# Edits to a minibinder against a PRC-barrel domain protein

The target is a PRC-barrel domain-containing protein from Actinomycetota.

Target sequence: MRRLSEVAGTKVMSKASAQKMGKVERILLDVPPRRIVALQVGRDELVTWADVSGVGHDAVVVESEDRVRTATDAREERAMAGDFDWKHKLVLSDRGNELGEVVELEFDEVTGDLEAVQTTEGTVDAGRLHALGPYCLVVRHQDGTELPG

Starting binder sequence: DIAEELEELEKKIKDLKPEERKKMKRIIKILAENNNEEALDEVFEIIADLGDGFMEVKEQLLKIWRKIRSQ

This is the structural model for those sequences.
Amino acid sequence: MRRLSEVAGTKVMSKASAQKMGKVERILLDVPPRRIVALQVGRDELVTWADVSGVGHDAVVVESEDRVRTATDAREERAMAGDFDWKHKLVLSDRGNELGEVVELEFDEVTGDLEAVQTTEGTVDAGRLHALGPYCLVVRHQDGTELPG
Amino acid sequence: DIAEELEELEKKIKDLKPEERKKMKRIIKILAENNNEEALDEVFEIIADLGDGFMEVKEQLLKIWRKIRSQ
Repeated sequence: MRRLSEVAGTKVMSKASAQKMGKVERILLDVPPRRIVALQVGRDELVTWADVSGVGHDAVVVESEDRVRTATDAREERAMAGDFDWKHKLVLSDRGNELGEVVELEFDEVTGDLEAVQTTEGTVDAGRLHALGPYCLVVRHQDGTELPG
Repeated sequence: DIAEELEELEKKIKDLKPEERKKMKRIIKILAENNNEEALDEVFEIIADLGDGFMEVKEQLLKIWRKIRSQ
């Protein structure tokens, strides 16, 4: 399990050429599917998670330079525009209650799946994430948790 | 019944940018027709997508939402 803040800004290396390709300019999230869908590696360029070979402490490794592309659908375009950025995102429950702001997101470094959201008011399991957009991150209410919502 | 609250919300959205007003009209339509859980899930997806225009209508929309959830 890794934190998004540990991956942001790290160098991106090509497995095929052993050359540095750039750095992680933006981690492209989406909810659904509640995971990292791509990494932005240039102004208009991304690599999908499927082509990420590994997330190390010093570098993100991608399969090759030829896997870099531009956005091809509306969700990718919105992610590239910052609509799904996570830092300080307002957290709102599906009952209309505010649960603070996103401090950190934890993810599975193998799958890219989100595992937990740390908010200024507590932790929310990623299974509760319903929607993410420019205004807020919506989570489902759940009784019996640290932060029911 | 949320009809009065929806009417007030319609008044508040008139000054929104066209893009934001379109999203809010979709929300109003969903809330007016049938408030089942699937319809309300779509409302929250749209709410997450709202930009700065949501601040103009935030309190009215959350008031409607809380009323629906208390039923």

All structures and effects on binding described here are computed predictions, not laboratory measurements.

Step 1. A48L enlarges Ala48 in the binder's third helix, which rests against the target's Ala131 and shares a backbone hydrogen bond with its Tyr135. The variant ranks lower, and the starting design remains the incumbent, the best design so far. No reliable bound arrangement emerges with leucine. A plausible inference is that the helix lies too close to the target here to admit a larger side chain.

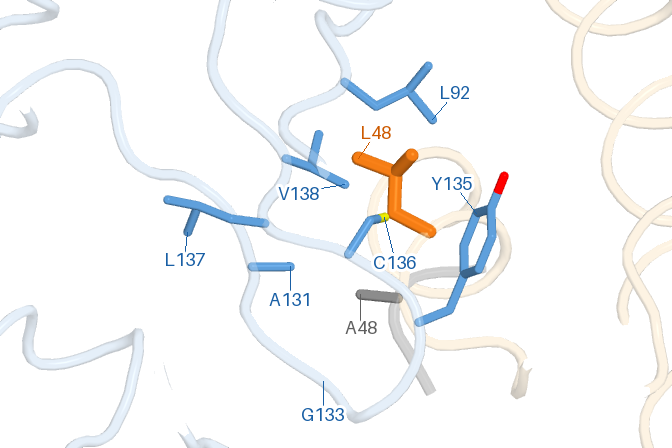
A48L is laid onto the earlier design's pose near target Ala131, Tyr135 and Val138, with the old side chain gray, the new one orange and target residues blue. Each close-up shows one of several predicted models, with close polar atoms joined by dashes; the description keeps to bonds found in a majority of the models.

Step 2. W65F replaces Trp65 in the binder's fourth helix, which lies against the target's loop residues Asp94 and Arg95 and hydrogen-bonds to the Asp94 backbone. Predicted affinity rises, and the variant becomes the incumbent. Phe65 makes no lasting contact with the target. Binder Arg66 now reaches target Gly149, while binder Ile47 leaves target Tyr135. The smaller ring may let the helix settle more comfortably, but the contacts do not explain the gain.

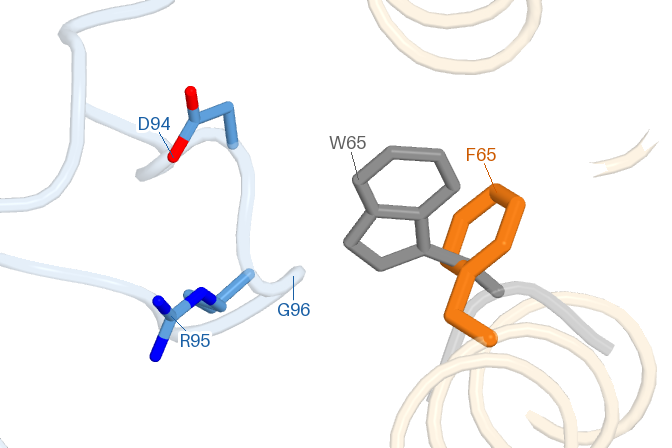
W65F is shown beside target Asp94, Arg95 and Gly96.

Step 3. D41Q removes the charge from binder Asp41 in the third helix. The aspartate touches the target's His130, hydrogen-bonds to it through backbone and forms a salt bridge with Arg140, but also sits near the like-charged Asp94. Computed binding is essentially unchanged, so the incumbent stays. Gln41 keeps the backbone bond and makes new hydrogen bonds to target Asp94 and His130. These, with relief from repulsion at this position, probably offset the lost salt bridge.

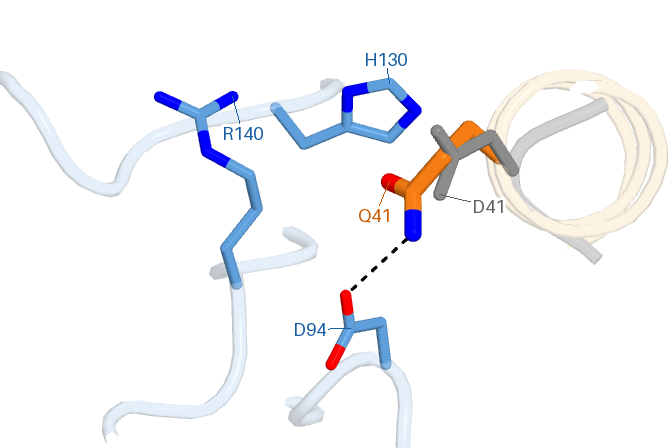
D41Q is shown with target Asp94, His130 and Arg140.

Step 4. R66K exchanges one positive side chain for another in the binder's fourth helix, where Arg66 leans on target Gly149. The variant ranks about level with the incumbent and is not adopted. Lys66 only grazes the target's Gly96 and Asn97, which suggests that the Gly149 contact is worth little.

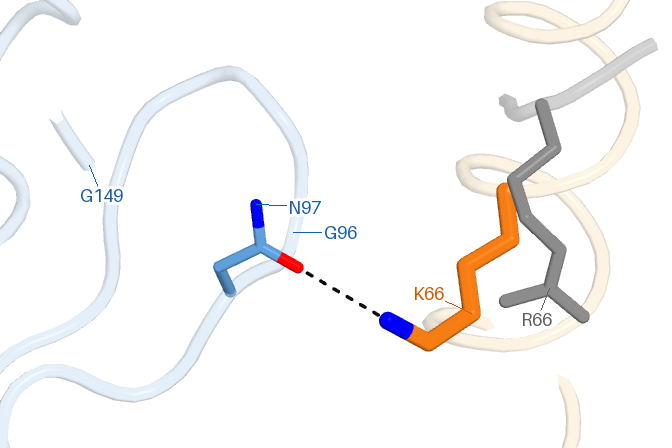
R66K is shown with target Gly96, Asn97 and Gly149.

Step 5. A48M puts a long, flexible side chain in place of binder Ala48, which meets the target at Ala131 and the Tyr135 backbone. The variant is expected to be a much weaker binder and is set aside. As with leucine, the complex cannot be modelled with confidence. Flexibility apparently does not make up for the added volume.

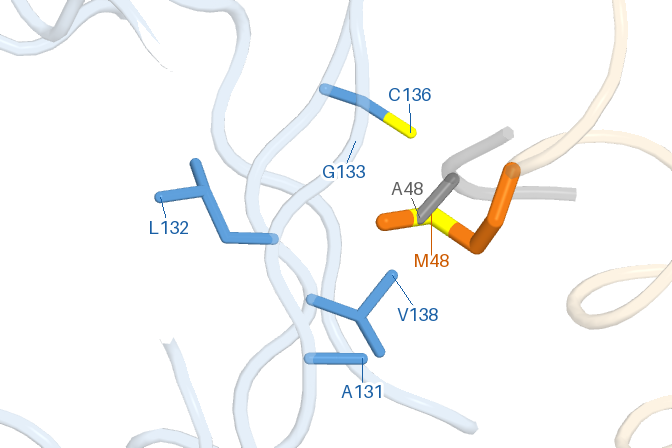
A48M is shown near target Ala131, Leu132, Gly133 and Val138.

Step 6. E45G strips the side chain from Glu45, which lies in the binder's third helix against target His130. Computed binding goes down, and the incumbent holds. Gly45 only brushes the target's His130 and Ala131, and binder Arg66 loses touch with target Gly149. Glycine probably costs both the packing on the histidine and some helix stability.

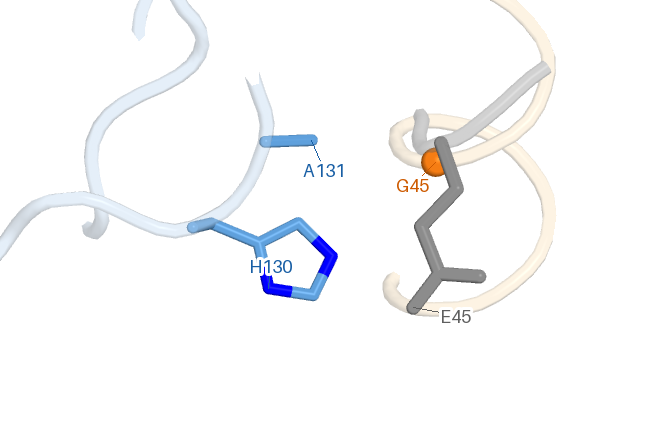
E45G is shown beside target His130 and Ala131.

Step 7. E45R reverses the charge of the same binder glutamate that rests on target His130. Predicted affinity rises sharply, and this variant, which also carries W65F, becomes the incumbent. Arg45 keeps the packing and adds a hydrogen bond to the His130 backbone, despite lying near the target's positive Arg140. Binder Phe54 gains contact with target Leu90 and Cys136. Meanwhile binder Phe44 leaves target Leu92 and Gly96, and binder Ala48 loses its backbone bond to target Tyr135. Arginine, a long hydrogen-bond donor, may anchor the helix in a position that seats Phe54 better.

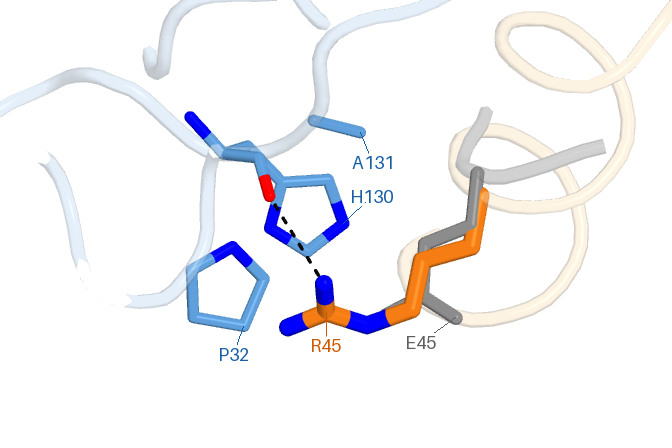
E45R is shown with target Pro32, His130 and Ala131.

Step 8. F44M replaces the ring of Phe44, in the binder's third helix, which sits against target Asp94 and Val138. The variant ranks lower and is dropped. Met44 keeps those partners and also reaches target Leu92, and the backbone bond from binder Ala48 to target Tyr135 returns. However, binder Phe54 leaves target Leu90 and Cys136. A rigid hydrophobic ring may hold the favorable arrangement better than a flexible chain does.

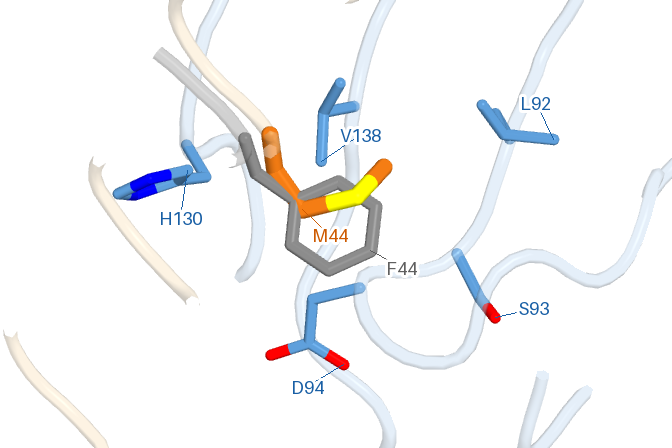
F44M is shown with target Leu92, Asp94, His130 and Val138.

Step 9. L61I swaps binder Leu61, a fourth-helix residue with no persistent target contact, for its isomer. Computed binding goes down steeply, and the incumbent is kept. Ile61 also stays clear of the target, yet binder Phe54 loses target Leu90 and Cys136, and binder Leu62 loses target Glu98. The effect is presumably indirect: isoleucine branches next to the backbone and may disturb how the binder's helices fit together.

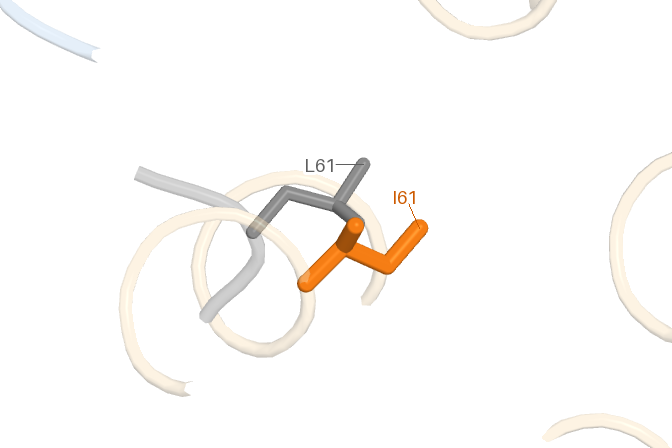
L61I is shown with no target residue close enough to draw.

Step 10. A48F introduces an aromatic ring at binder Ala48, which in the incumbent touches target Ala131. The variant ranks far lower and is discarded. The prediction finds no dependable placement for the binder, consistent with the crowding inferred for leucine and methionine.

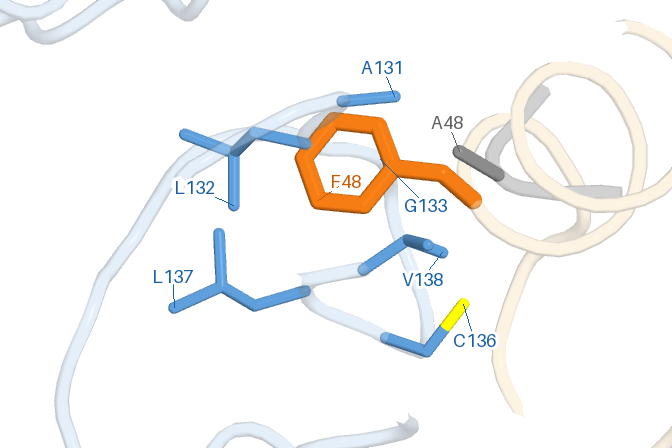
A48F is laid onto the earlier design's pose near target Ala131, Leu132, Gly133 and Val138.

Step 11. D41E lengthens binder Asp41, which engages the target's His130 and Arg140 and lies close to its Asp94. Predicted affinity falls a long way, leaving the incumbent in place. Glu41 retains only the backbone hydrogen bond to His130. Length alone is an unlikely cause, since glutamine was tolerated, albeit before E45R. Glutamate seems to forfeit the salt bridge without being able to donate hydrogen bonds as glutamine can.

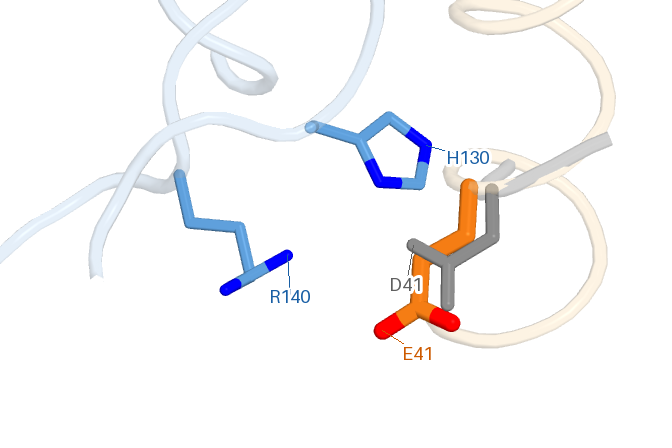
D41E is shown beside target His130 and Arg140.

Step 12. D52N neutralizes Asp52, a binder loop residue that only skims target Tyr135. A much weaker binder is expected, and the edit is not kept. Asn52 has no stable target contact. Binder Phe44 and Ile47 regain earlier contacts, while binder Phe54 comes away from target Leu90 and Cys136. The aspartate may help shape the loop leading to Phe54, though its own slight contact cannot account for so large a loss.

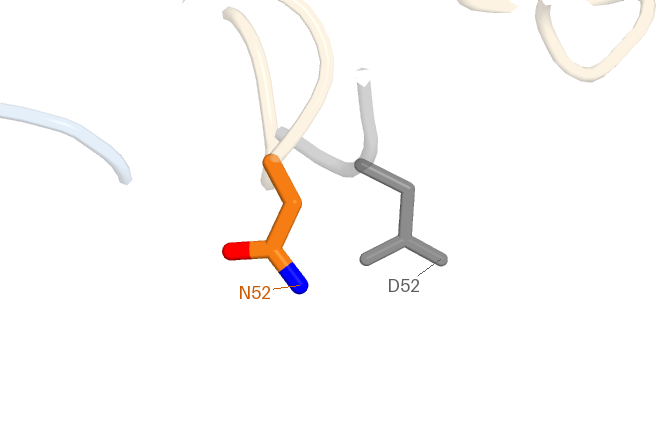
D52N is shown with the old binder laid onto the new pose and no target residue close enough to draw.

Step 13. A48L is tried again, now alongside W65F and E45R, with binder Ala48 still resting on target Ala131. Computed binding goes down markedly, and the incumbent stands. Once more the binder finds no convincing position. The apparent limit on size at this site thus persists after the other edits.

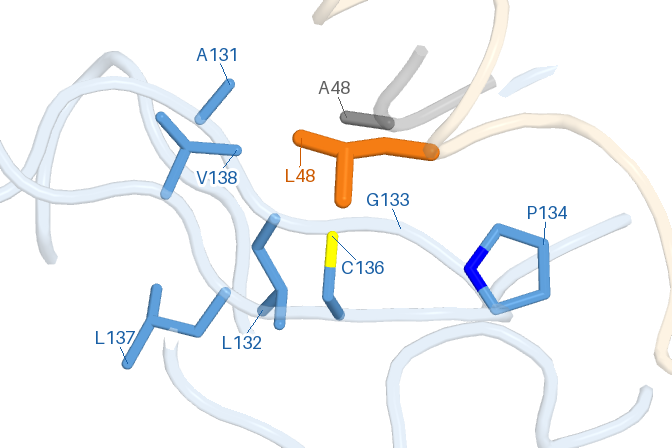
A48L is shown near target Ala131, Leu132, Gly133 and Pro134.

Step 14. F54V shrinks Phe54, in the binder's fourth helix, whose ring lies against the target's Leu90, Leu92, Tyr135 and Cys136. Predicted affinity falls, so phenylalanine is retained. Val54 holds on to none of these partners, and binder Arg66 loses a hydrogen bond to the target's Gly96 backbone. Valine is hydrophobic but probably too short to cover this nonpolar patch.

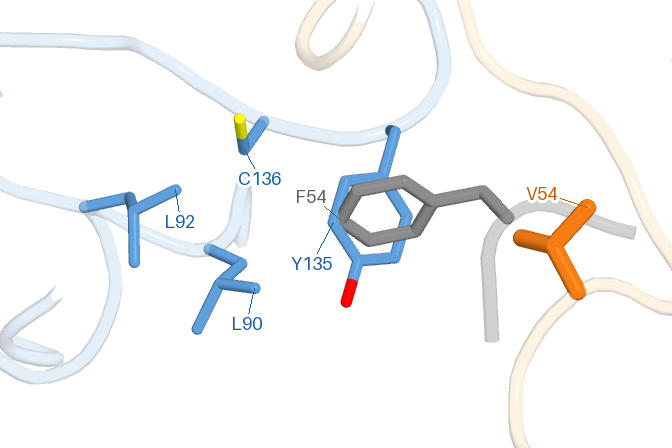
F54V is shown with target Leu90, Leu92, Tyr135 and Cys136.

Step 15. E59L removes the charge of Glu59, in the binder's fourth helix, which sits near the like-charged target Glu98. The variant ranks far below the incumbent and is not carried forward. Leu59 makes no sustained target contact. Binder Phe54 again loses target Leu90 and Cys136, and binder Leu62 leaves target Glu98. Any relief from repulsion seems outweighed by this rearrangement, whose cause the contacts do not reveal.

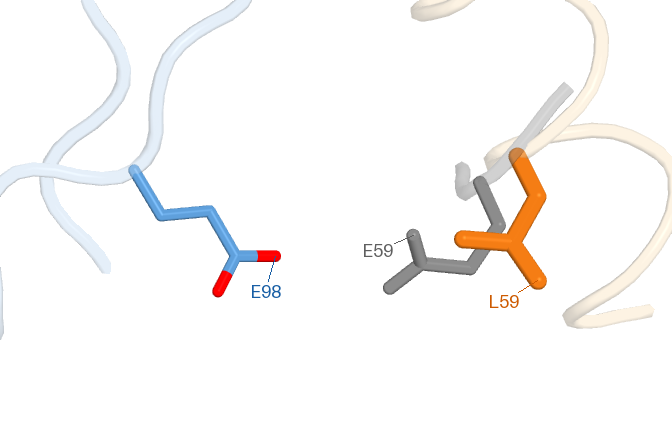
E59L is shown beside target Glu98.

Step 16. F44R places a positive charge at binder Phe44, which lies on target Asp94 and Val138. The variant is expected to be a far weaker binder, and the incumbent is unchanged. No trustworthy model of the complex results. Although arginine could in principle pair with Asp94, it is likely a poor substitute for a hydrophobic ring against Val138.

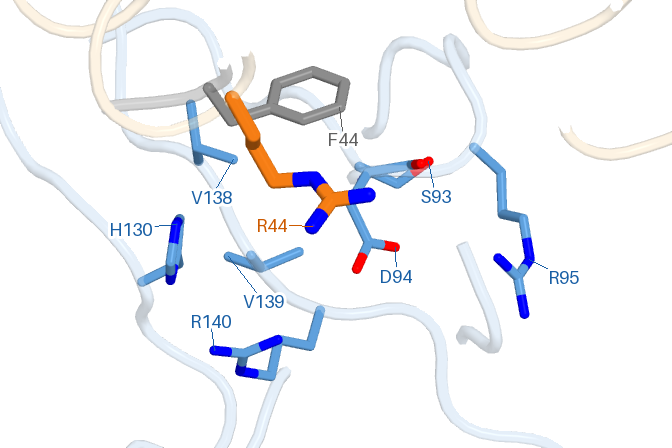
F44R is laid onto the earlier design's pose near target Asp94, Arg95, Val138 and Arg140.

The best design overall is that of step 7, carrying W65F and E45R. It ranks far higher than the starting design, and its interface is predicted with confidence.

Final binder sequence: DIAEELEELEKKIKDLKPEERKKMKRIIKILAENNNEEALDEVFRIIADLGDGFMEVKEQLLKIFRKIRSQ

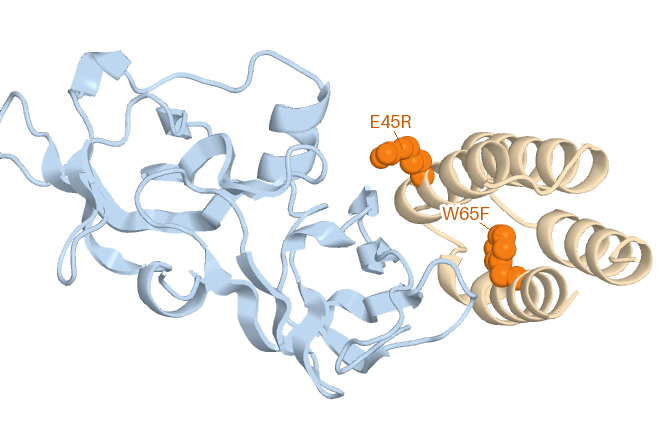
The whole final complex is shown with the target pale blue, the binder pale orange and the side chains that differ from the start as orange spheres.

Against this target, the predictions favor a binder whose third helix lies close along His130 and Ala131. On that helix, position 45 does best with arginine, which packs on the target's His130 and bonds to its backbone. Binder position 41 suits aspartate, paired with target Arg140; glutamine did about as well in an earlier design, whereas glutamate is disfavored. Binder position 44 prefers phenylalanine against target Asp94 and Val138, and position 48 should stay as small as alanine.

On the binder's fourth helix, the predictions favor phenylalanine at 54, covering the target's Leu90, Leu92, Tyr135 and Cys136. Its contact with Leu90 and Cys136 disappears in several lower-ranked variants. Binder position 65 prefers phenylalanine to tryptophan, and 66 accepted lysine before E45R. Salt bridges from binder Asp49 to target Arg78 and from binder Lys58 to target Glu98 also appear in the model, but no edit probes them.

The changes to avoid in the binder are bulk at 48, glycine at 45, a positive charge or flexible chain at 44, and a short side chain at 54. Binder Asp52, Glu59 and Leu61 are also best retained: they have little direct hold on the target, yet the replacement tried for each sharply lowers predicted affinity.